The target is a cupin domain-containing protein from bacteria, and the sequence here may be only one domain of it. Cupins are built around a compact barrel of β-strands. The binder is a 79-residue minibinder, and single edits to it are tried one after another, each on the best design so far, called the running best. All structures here are computer models, and whether an edit strengthens, weakens or preserves binding is likewise computed, not measured at the bench.

Target sequence: MTPLRSGNLFAGLPVRTEAVSPDTAAPTGAAPTGAAPTGTEHCEPVATRDGVRIERIVSTGQTTPEGDWYDQDWDEWVLLVSGGAALLLEDEAAPRRLQPGDWLLIPAGRRHRVTWTDPLHPTVWLCVHWPASELRAEER
Starting binder sequence: LKLIAEEQESENTSSMLLEFKGRLFTVRYYKREFADDDDIDLVWDYKIYDENGNRLFRYRKSSEMTLDEIDERLERRVQ

Predicted structure:
Amino acid sequence: MTPLRSGNLFAGLPVRTEAVSPDTAAPTGAAPTGAAPTGTEHCEPVATRDGVRIERIVSTGQTTPEGDWYDQDWDEWVLLVSGGAALLLEDEAAPRRLQPGDWLLIPAGRRHRVTWTDPLHPTVWLCVHWPASELRAEER
Amino acid sequence: LKLIAEEQESENTSSMLLEFKGRLFTVRYYKREFADDDDIDLVWDYKIYDENGNRLFRYRKSSEMTLDEIDERLERRVQ
């Protein structure tokens, strides 16, 4: 009998020792003045089966650079579990501000970028990928 | 489109030098494994750069891109 696989999406997060900045206004894009990201996003596989992938992502202020777009051949359901972020779809006029509990289903081929993640608090994302339908794959 | 050179840079990372419409482009791509105890799945992450090093686009796939697929994407972006 295989042991039950379990975990916690908040395990191993950066420990915030002191939150001294009272302004919680989110900057648009990377801020050159001090709240710079401290590294690359942490992307952790959680599970995979039959073309479905579940992934945890932890952001600490990283963004998708302007002019750079994510574009992929799978559908992606993404949930913001904690923290804060903003996501811009190429065909929309303004970024969508996301708070914990918000989710998006991003179809394959739908170009998007993350324009902001909270540099002061870890942002935890839960992402589920699954194969795009044959009809949508052909339209890309 | 012409493949000029291809090099494996590490176990999971490769690059290609391509010529398209008289210009050079670099494609860097890496294979990422999604694994749990019972299953493994693969994702290919492609980044395409112009001759000046500017990133033109990024594309992620559940299978390797073919040269024809790269050609199609360059056609849409390169006048």
């Amino acid at each position: 009998m295989t042991p039950l696989r379990s975990g916690n999406l908040f395990a191993g997060l950066p420990v915030r020792t002191e939150a001294v900045s009272p302004d919680t206004a989110a900057p648009t894009g990377a801020a050159p003045t001090g709240a710079a990201p401290t590294g690359t996003e942490h992307c952790e596989p959680v599970a995979t089966r039959d073309g479905v992938r579940i992934e945890r992502i932890v952001s600490t202020g990283q963004t998708t650079p302007e002019g750079d777009w994510y574009d992929q051949d799978w559908d992606e359901w993404v949930l913001l579990v904690s923290g804060g972020a903003a996501l811009l779809l190429e065909d929309e006029a303004a970024p969508r501000r996301l708070q914990p509990g918000d989710w998006l289903l991003i179809p394959a081929g739908r170009r998007h970028r993350v324009t902001w993640t909270d540099p002061l608090h870890p942002t935890v994302w839960l992402c589920v990928h699954w194969p795009a339908s044959e009809l949508r794959a052909e339209e890309r | 489109l012409k493949l000029i050179a291809e090099e494996q840079e590490s176990e999971n990372t490769s690059s290609m030098l391509l010529e398209f419409k008289g210009r050079l482009f670099t494609v860097r791509y890496y294979k990422r494994e999604f694994a749990d105890d019972d299953d493994i799945d693969l994702v290919w992450d492609y980044k395409i750069y112009d001759e000046n090093g500017n990133r033109l686009f990024r594309y992620r796939k559940s299978s390797e891109m073919t040269l024809d697929e790269i050609d199609e994407r360059l056609e849409r972006r390169v006048q």

The site on the target combines strand residues, among them P45, T48, R53, I54, E55, D68, W69 and Y70, with loop residues such as R5, D71, Q72, D73, W74 and R111. It is a strongly charged surface: acids cluster around D68, D71 and D73, bases sit at R5, R49 and R53, and aromatic and nonpolar side chains lie between them. The starting binder meets it mainly with strands 3, 4 and 5 and the loops beside them, while R73 and R77 reach in from helix 1. Binder acids D36, D37, D39 and D41 face target arginines, and binder bases R55, R60, K61 and R73 face target acids.

The first edit is V43I, on strand 4 of the binder. In this mutant, the predicted bond with the target is stronger than in the starting design. V43 lies against the target's R53 and W74, and I43 keeps both contacts. Elsewhere, the binder's F34 now also reaches I54, and D38 pairs with R5. Isoleucine is slightly larger and just as nonpolar, so it probably fills this spot a little better. V43I is carried forward.

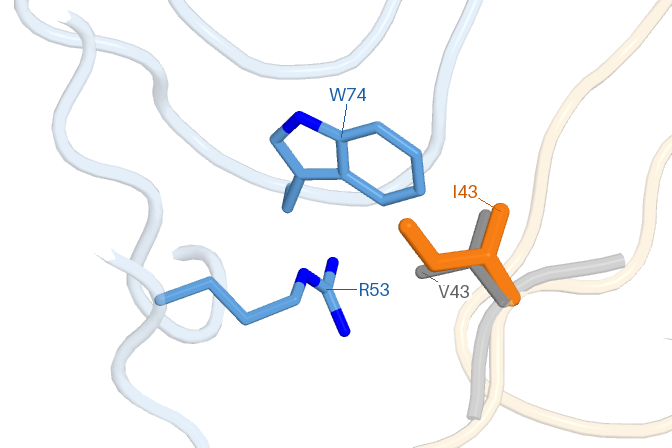
Close-up of V43I, with the old side chain in gray, the new one in orange and target residues R53 and W74 in blue. In every panel, a dashed line is a polar contact in that particular model; a bond that most other predictions lack is treated as absent in the text.

Next comes R60N, on strand 5. By prediction, it may render the binder about as potent as the running best at binding the target. R60 lies along Y70, Q72 and W74, and its side chain hydrogen-bonds to Q72. The shorter N60 gives up Y70 and that hydrogen bond but still touches Q72 and W74. The backbone hydrogen bonds with D71 and D73 remain, which may be why the loss costs so little. Nearby, R58 gains a salt bridge with D68 and contact with W69, while R32 loses its salt bridge with E55. The edit is not kept.

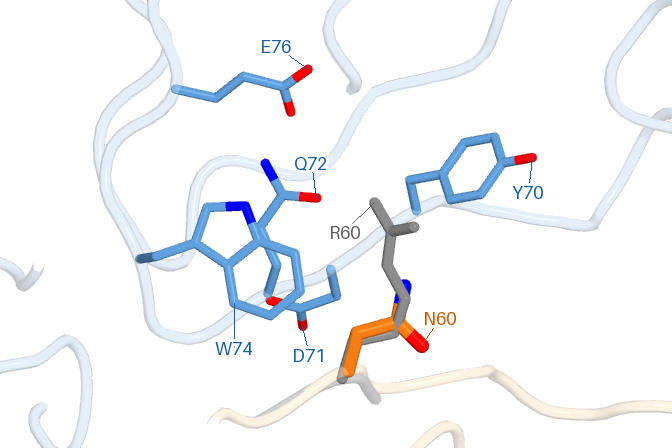
Close-up of R60N, with target residues Y70, D71, Q72, W74 and E76.

F34D changes the aromatic residue on strand 3 to an acid. Its predicted effect on binding is strongly detrimental. In the running best, F34 rests against P45, T48, R53, I54 and E55 of the target. The model does not place D34 with any confidence, so no replacement contacts can be read from it. A small charged group cannot supply the nonpolar surface of a phenyl ring, and that is the likely problem. F34 stays.

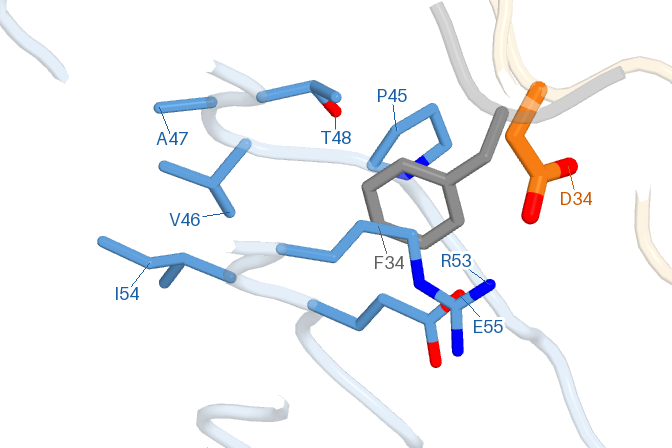
Close-up of F34D, with target residues P45, V46, A47, T48, R53, I54 and E55.

R73K swaps one base for another on helix 1. R73K vs. the running best: equivalent, as far as the prediction can tell. R73 forms a salt bridge with the target's D71, and K73 forms one too. Retaining the positive charge is probably enough here. The running best keeps its arginine.

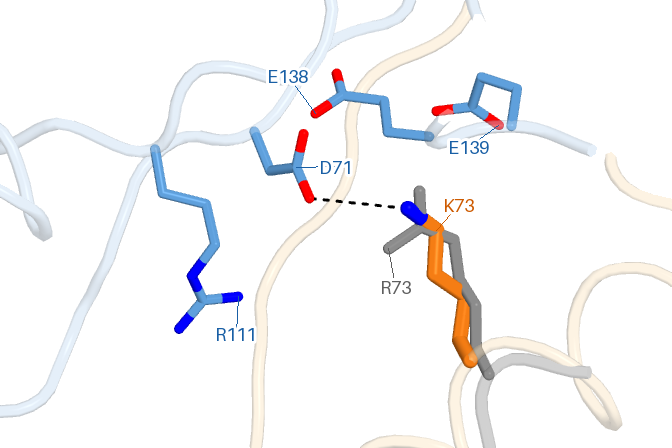
Close-up of R73K, with target residues D71, R111, E138 and E139.

R77W is also on helix 1, toward its end. The mutant's engagement of the target is predicted to persist unchanged. R77 sits near the target's R111, a pairing of like charges that should be mildly unfavorable. W77 removes that charge but settles into no stable contact of its own, so relief on one side may be matched by a lack of gain on the other. The edit is dropped.

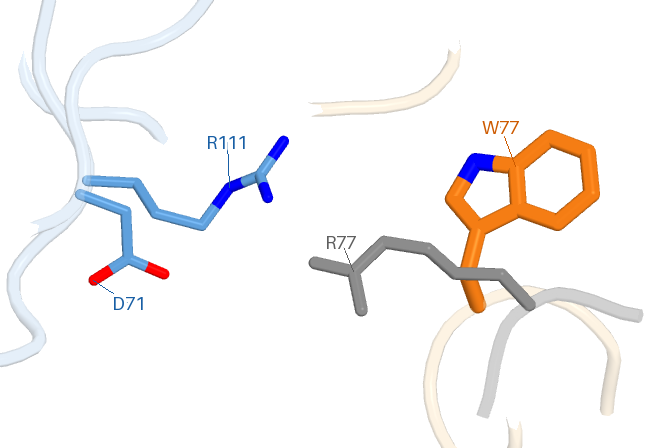
Close-up of R77W, with target residues D71 and R111.

A35Y puts a large aromatic side chain on strand 3, between F34 and D36. The predicted binding worsens. A35 makes only slight contact with P45 and T48, and Y35 does little more, adding a light touch on R5. Its neighbors change more: F34 loses I54, D36 loses A47 but gains a salt bridge with R49, and D38 loses its salt bridge with R5. The added bulk probably disturbs the residues around it without earning much itself. A35 remains.

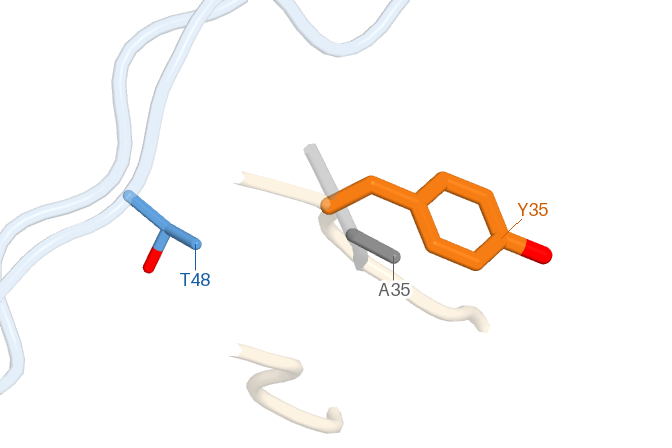
Close-up of A35Y, with target residue T48.

F34W returns to the aromatic position on strand 3, this time with a larger ring system. In the F34W mutant, the bond with the target is predicted to be weaker than in the running best. W34 still lies against P45, T48, R53 and E55, reaches H129, and hydrogen-bonds to the backbone of I54. In exchange, it loses its packing against I54, and D36 loses A47. These contacts look nearly as rich as before, so they do not clearly explain the decline; the larger side chain may simply fit less well. F34 stays again.

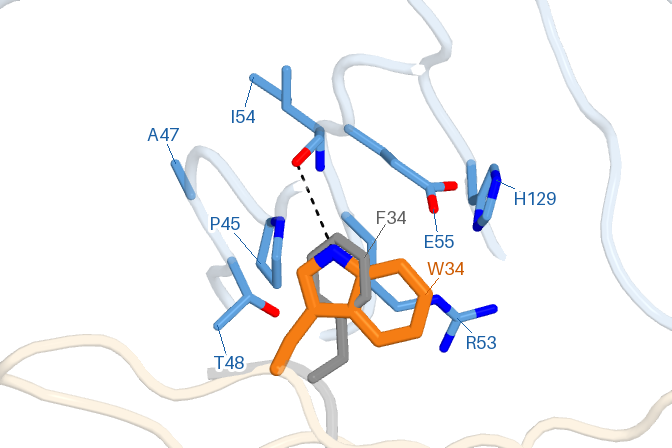
Close-up of F34W, with target residues P45, A47, T48, R53, I54, E55 and H129.

F34R places a long, positively charged side chain at the same position. It may render the binder, relative to the running best, far less potent at binding the target, again by prediction. All the contacts of F34 are in question, because the model gives no trustworthy position for R34. The new charge would sit close to the target's own R53, which is a plausible source of trouble along with the lost ring. The edit is rejected.

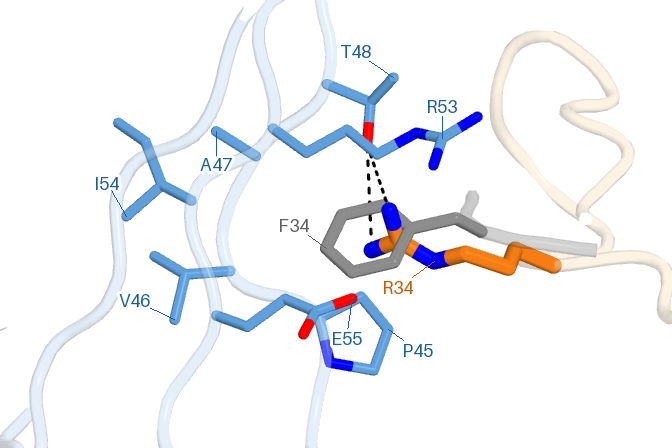
Close-up of F34R, with target residues P45, V46, A47, T48, R53, I54 and E55.

R58I, on strand 5, replaces a base with a nonpolar side chain. The predicted effect on binding is neutral. R58 lies against Y70 in the running best, whereas I58 leans on D68 instead. R32 also loses its salt bridge with E55. One modest contact replaces another, which fits the lack of change. R58 is retained.

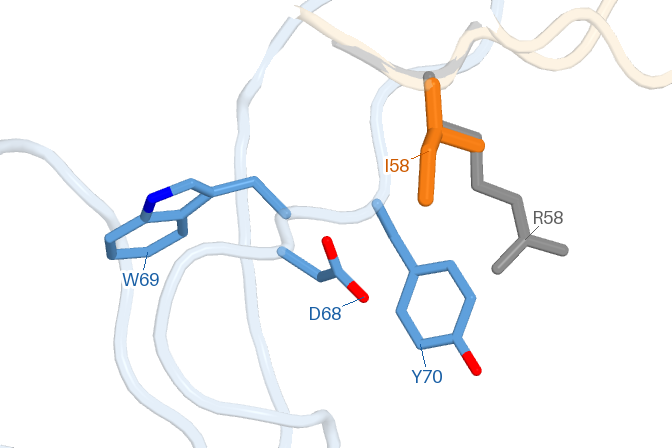
Close-up of R58I, with target residues D68, W69 and Y70.

A35L tests a branched nonpolar side chain beside F34. A35L vs. the running best: far weaker, according to the prediction. L35 grazes R5 and T48, while A35 grazes P45 and T48, so the position itself gains almost nothing. Around it, D36 picks up contact with T48, but F34 loses I54 and D38 loses its salt bridge with R5. As with tyrosine, the extra size appears to disturb its neighbors, although these contact changes alone do not account for so large a drop. Alanine stays.

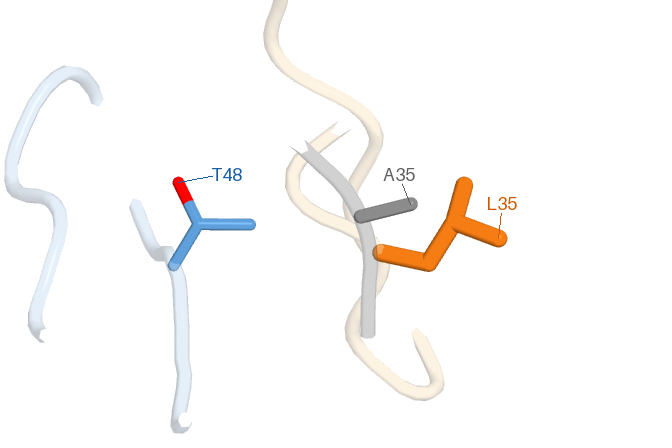
Close-up of A35L, with target residue T48.

D36W replaces an acid in the loop after strand 3 with a large aromatic residue. The mutant's engagement of the target is predicted to wane. D36 makes a salt bridge with R5, touches A47, and has a side-chain hydrogen bond to the backbone of T48. W36 packs against R5, V46 and A47, but it cannot replace the salt bridge, and the hydrogen bond is gone. D38 loses its salt bridge with R5 as well. Surface contact seems a poor trade for the lost charge beside an arginine. D36 is kept.

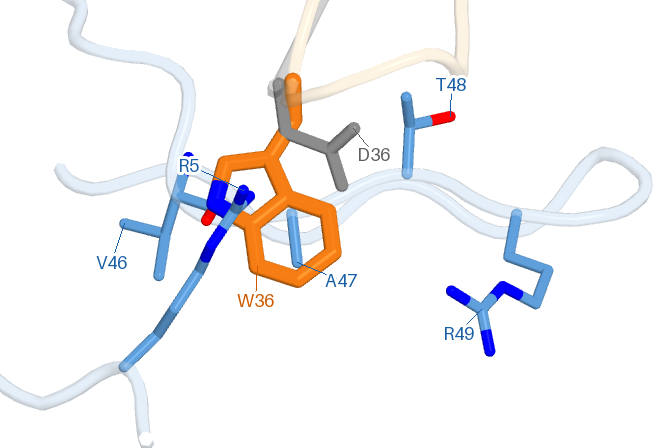
Close-up of D36W, with target residues R5, V46, A47, T48 and R49.

S63H sits in the loop after strand 5. The predicted binding holds steady. S63 only grazes the target's D73, and H63 does the same. With so little contact before or after, there is little for the edit to alter. The running best stays as it is.

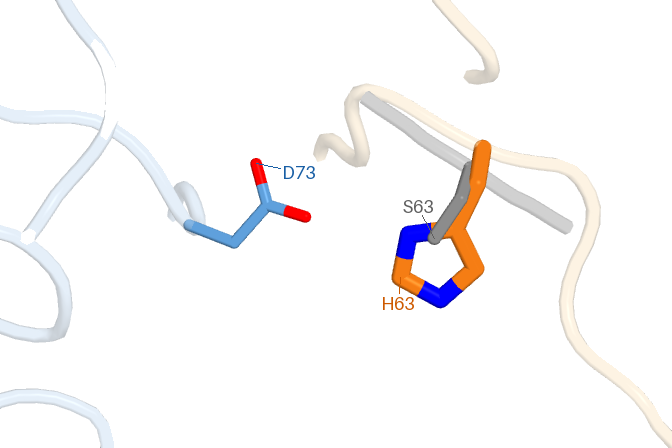
Close-up of S63H, with target residue D73.

R58W brings a large aromatic side chain to strand 5. In this mutant, the bond with the target is predicted to be as strong as in the running best. W58 keeps the contact with Y70 and adds one with D68, but R32 again loses its salt bridge with E55. The added contact may be offset by that loss; either way, the position tolerates a marked change in character. The arginine remains.

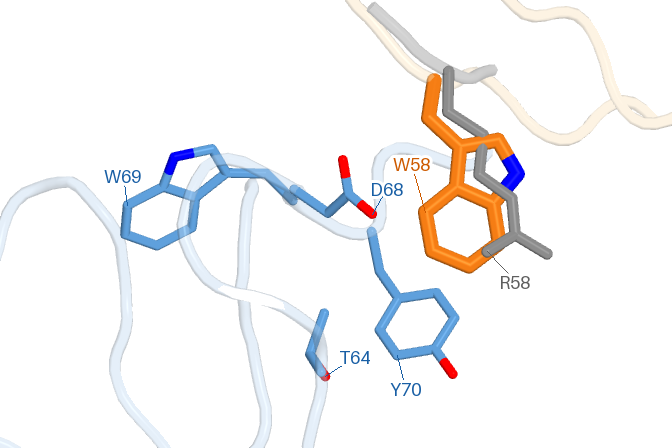
Close-up of R58W, with target residues T64, D68, W69 and Y70.

R55F replaces a base with an aromatic side chain in the loop before strand 5. By prediction, it may render the binder more potent at binding the target than the running best. R55 both packs against D68 and forms a salt bridge with it; F55 keeps only the packing. The charge on D68 is not left alone, however, because R58 now forms a salt bridge with it and also packs against W69. That handover may explain why losing the arginine does no harm, but not the gain itself, since R60N brought the same two R58 contacts without any improvement. R55F joins V43I in the running best.

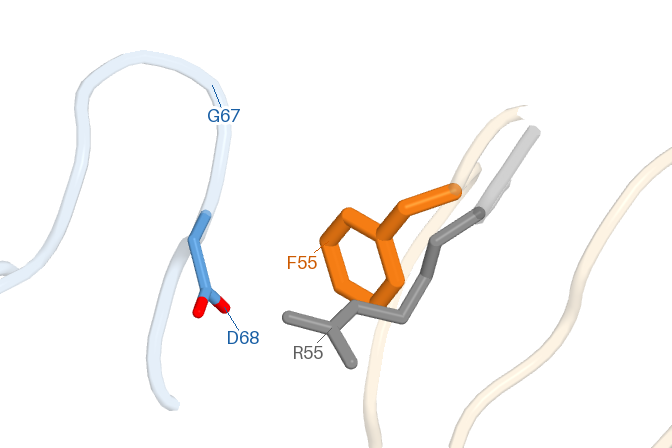
Close-up of R55F, with target residues G67 and D68.

R60N is now tried again, with F55 in place. Its predicted effect on binding is neutral. As before, N60 loses Y70 and the side-chain hydrogen bond to Q72, keeps its packing on Q72 and W74, and retains the backbone hydrogen bonds with D71 and D73. R32 loses its salt bridge with E55 here too. The shared backbone bonds may again cushion the loss. R60 stays.

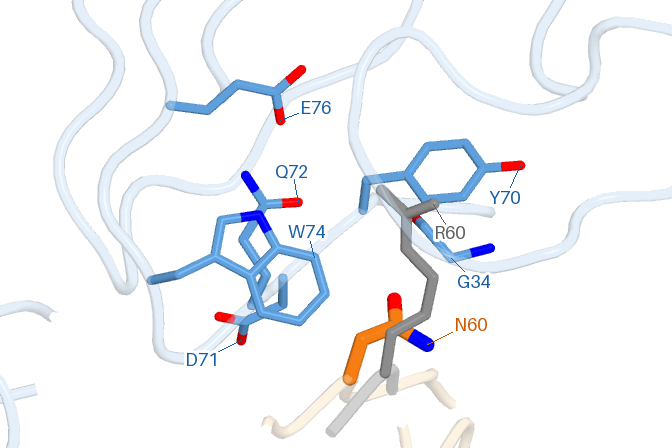
Close-up of R60N in the updated design, with target residues G34, Y70, D71, Q72, W74 and E76.

A35L also gets a second trial in the updated design. A35L vs. the running best: weaker, by prediction. L35 barely reaches T48. D36 gains contact with T48, but F34 loses I54 and D39 loses T48. The likely reason is still that the side chain is too large for its surroundings. Alanine is retained.

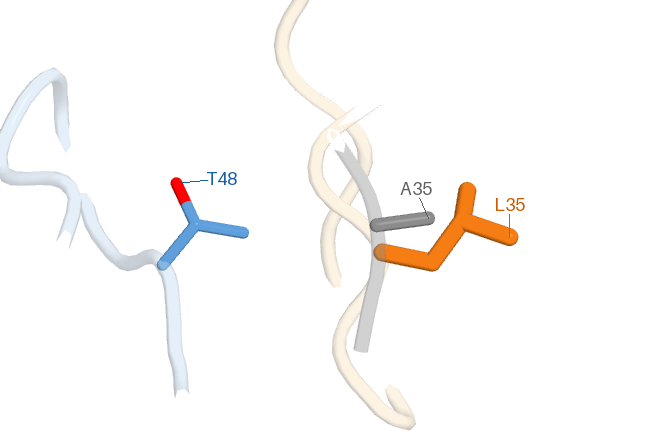
Close-up of A35L in the updated design, with target residue T48.

K61R exchanges one base for another on strand 5. Engagement of the target is predicted to persist unchanged. K61 packs against D73 and forms a salt bridge with it, and R61 does both. R77 also comes to rest against R111, with no visible benefit. The preserved charge probably explains the tie, and K61 stays.

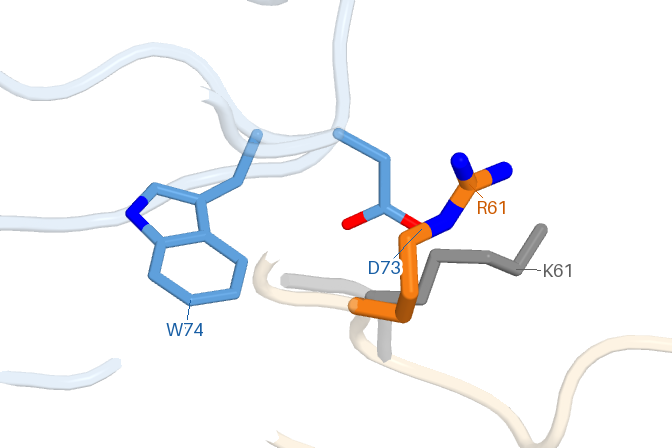
Close-up of K61R, with target residues D73 and W74.

The overall best design is therefore the starting binder with V43I and R55F, and it is predicted to bind much more strongly than the start.

Final binder sequence: LKLIAEEQESENTSSMLLEFKGRLFTVRYYKREFADDDDIDLIWDYKIYDENGNFLFRYRKSSEMTLDEIDERLERRVQ

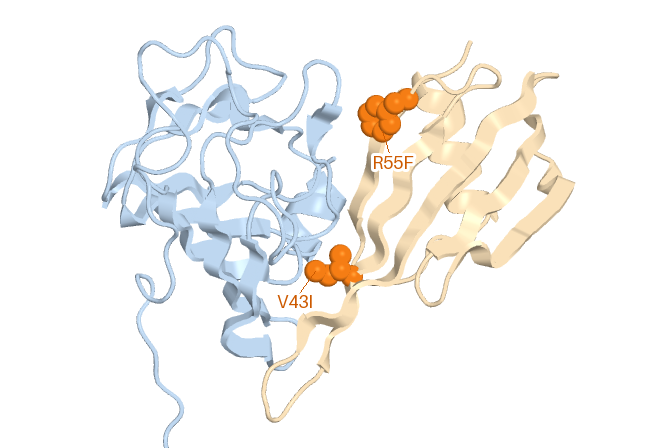
The whole final complex, with the target in pale blue, the binder in pale orange, and the side chains that differ from the start as orange spheres.

For this target, the predictions favor a phenylalanine at binder position 34, set among P45, T48, R53, I54 and E55. Acid and arginine there are strongly disfavored, and even tryptophan falls short. Next to it, position 35 should stay small, since both larger side chains tried there weaken the predicted binding. Position 36 favors an acid that can pair with R5 and bond to the backbone of T48, though only tryptophan was tested against it. At 43, isoleucine looks better than valine against R53 and W74. At 55, phenylalanine looks better than arginine beside D68, perhaps helped by a nearby base at 58; each of these two rests on a single comparison.

Near D71 and D73, a positive charge at 73 and 61 suits the target, with lysine and arginine interchangeable, though no uncharged residue was tried at either. Positions 58, 60, 63 and 77 are more forgiving and offer room to vary the sequence, but none of the edits there brought a predicted gain. The main things to avoid are charge in place of the ring at 34, bulk at 35, and giving up the acid at 36 for surface contact alone.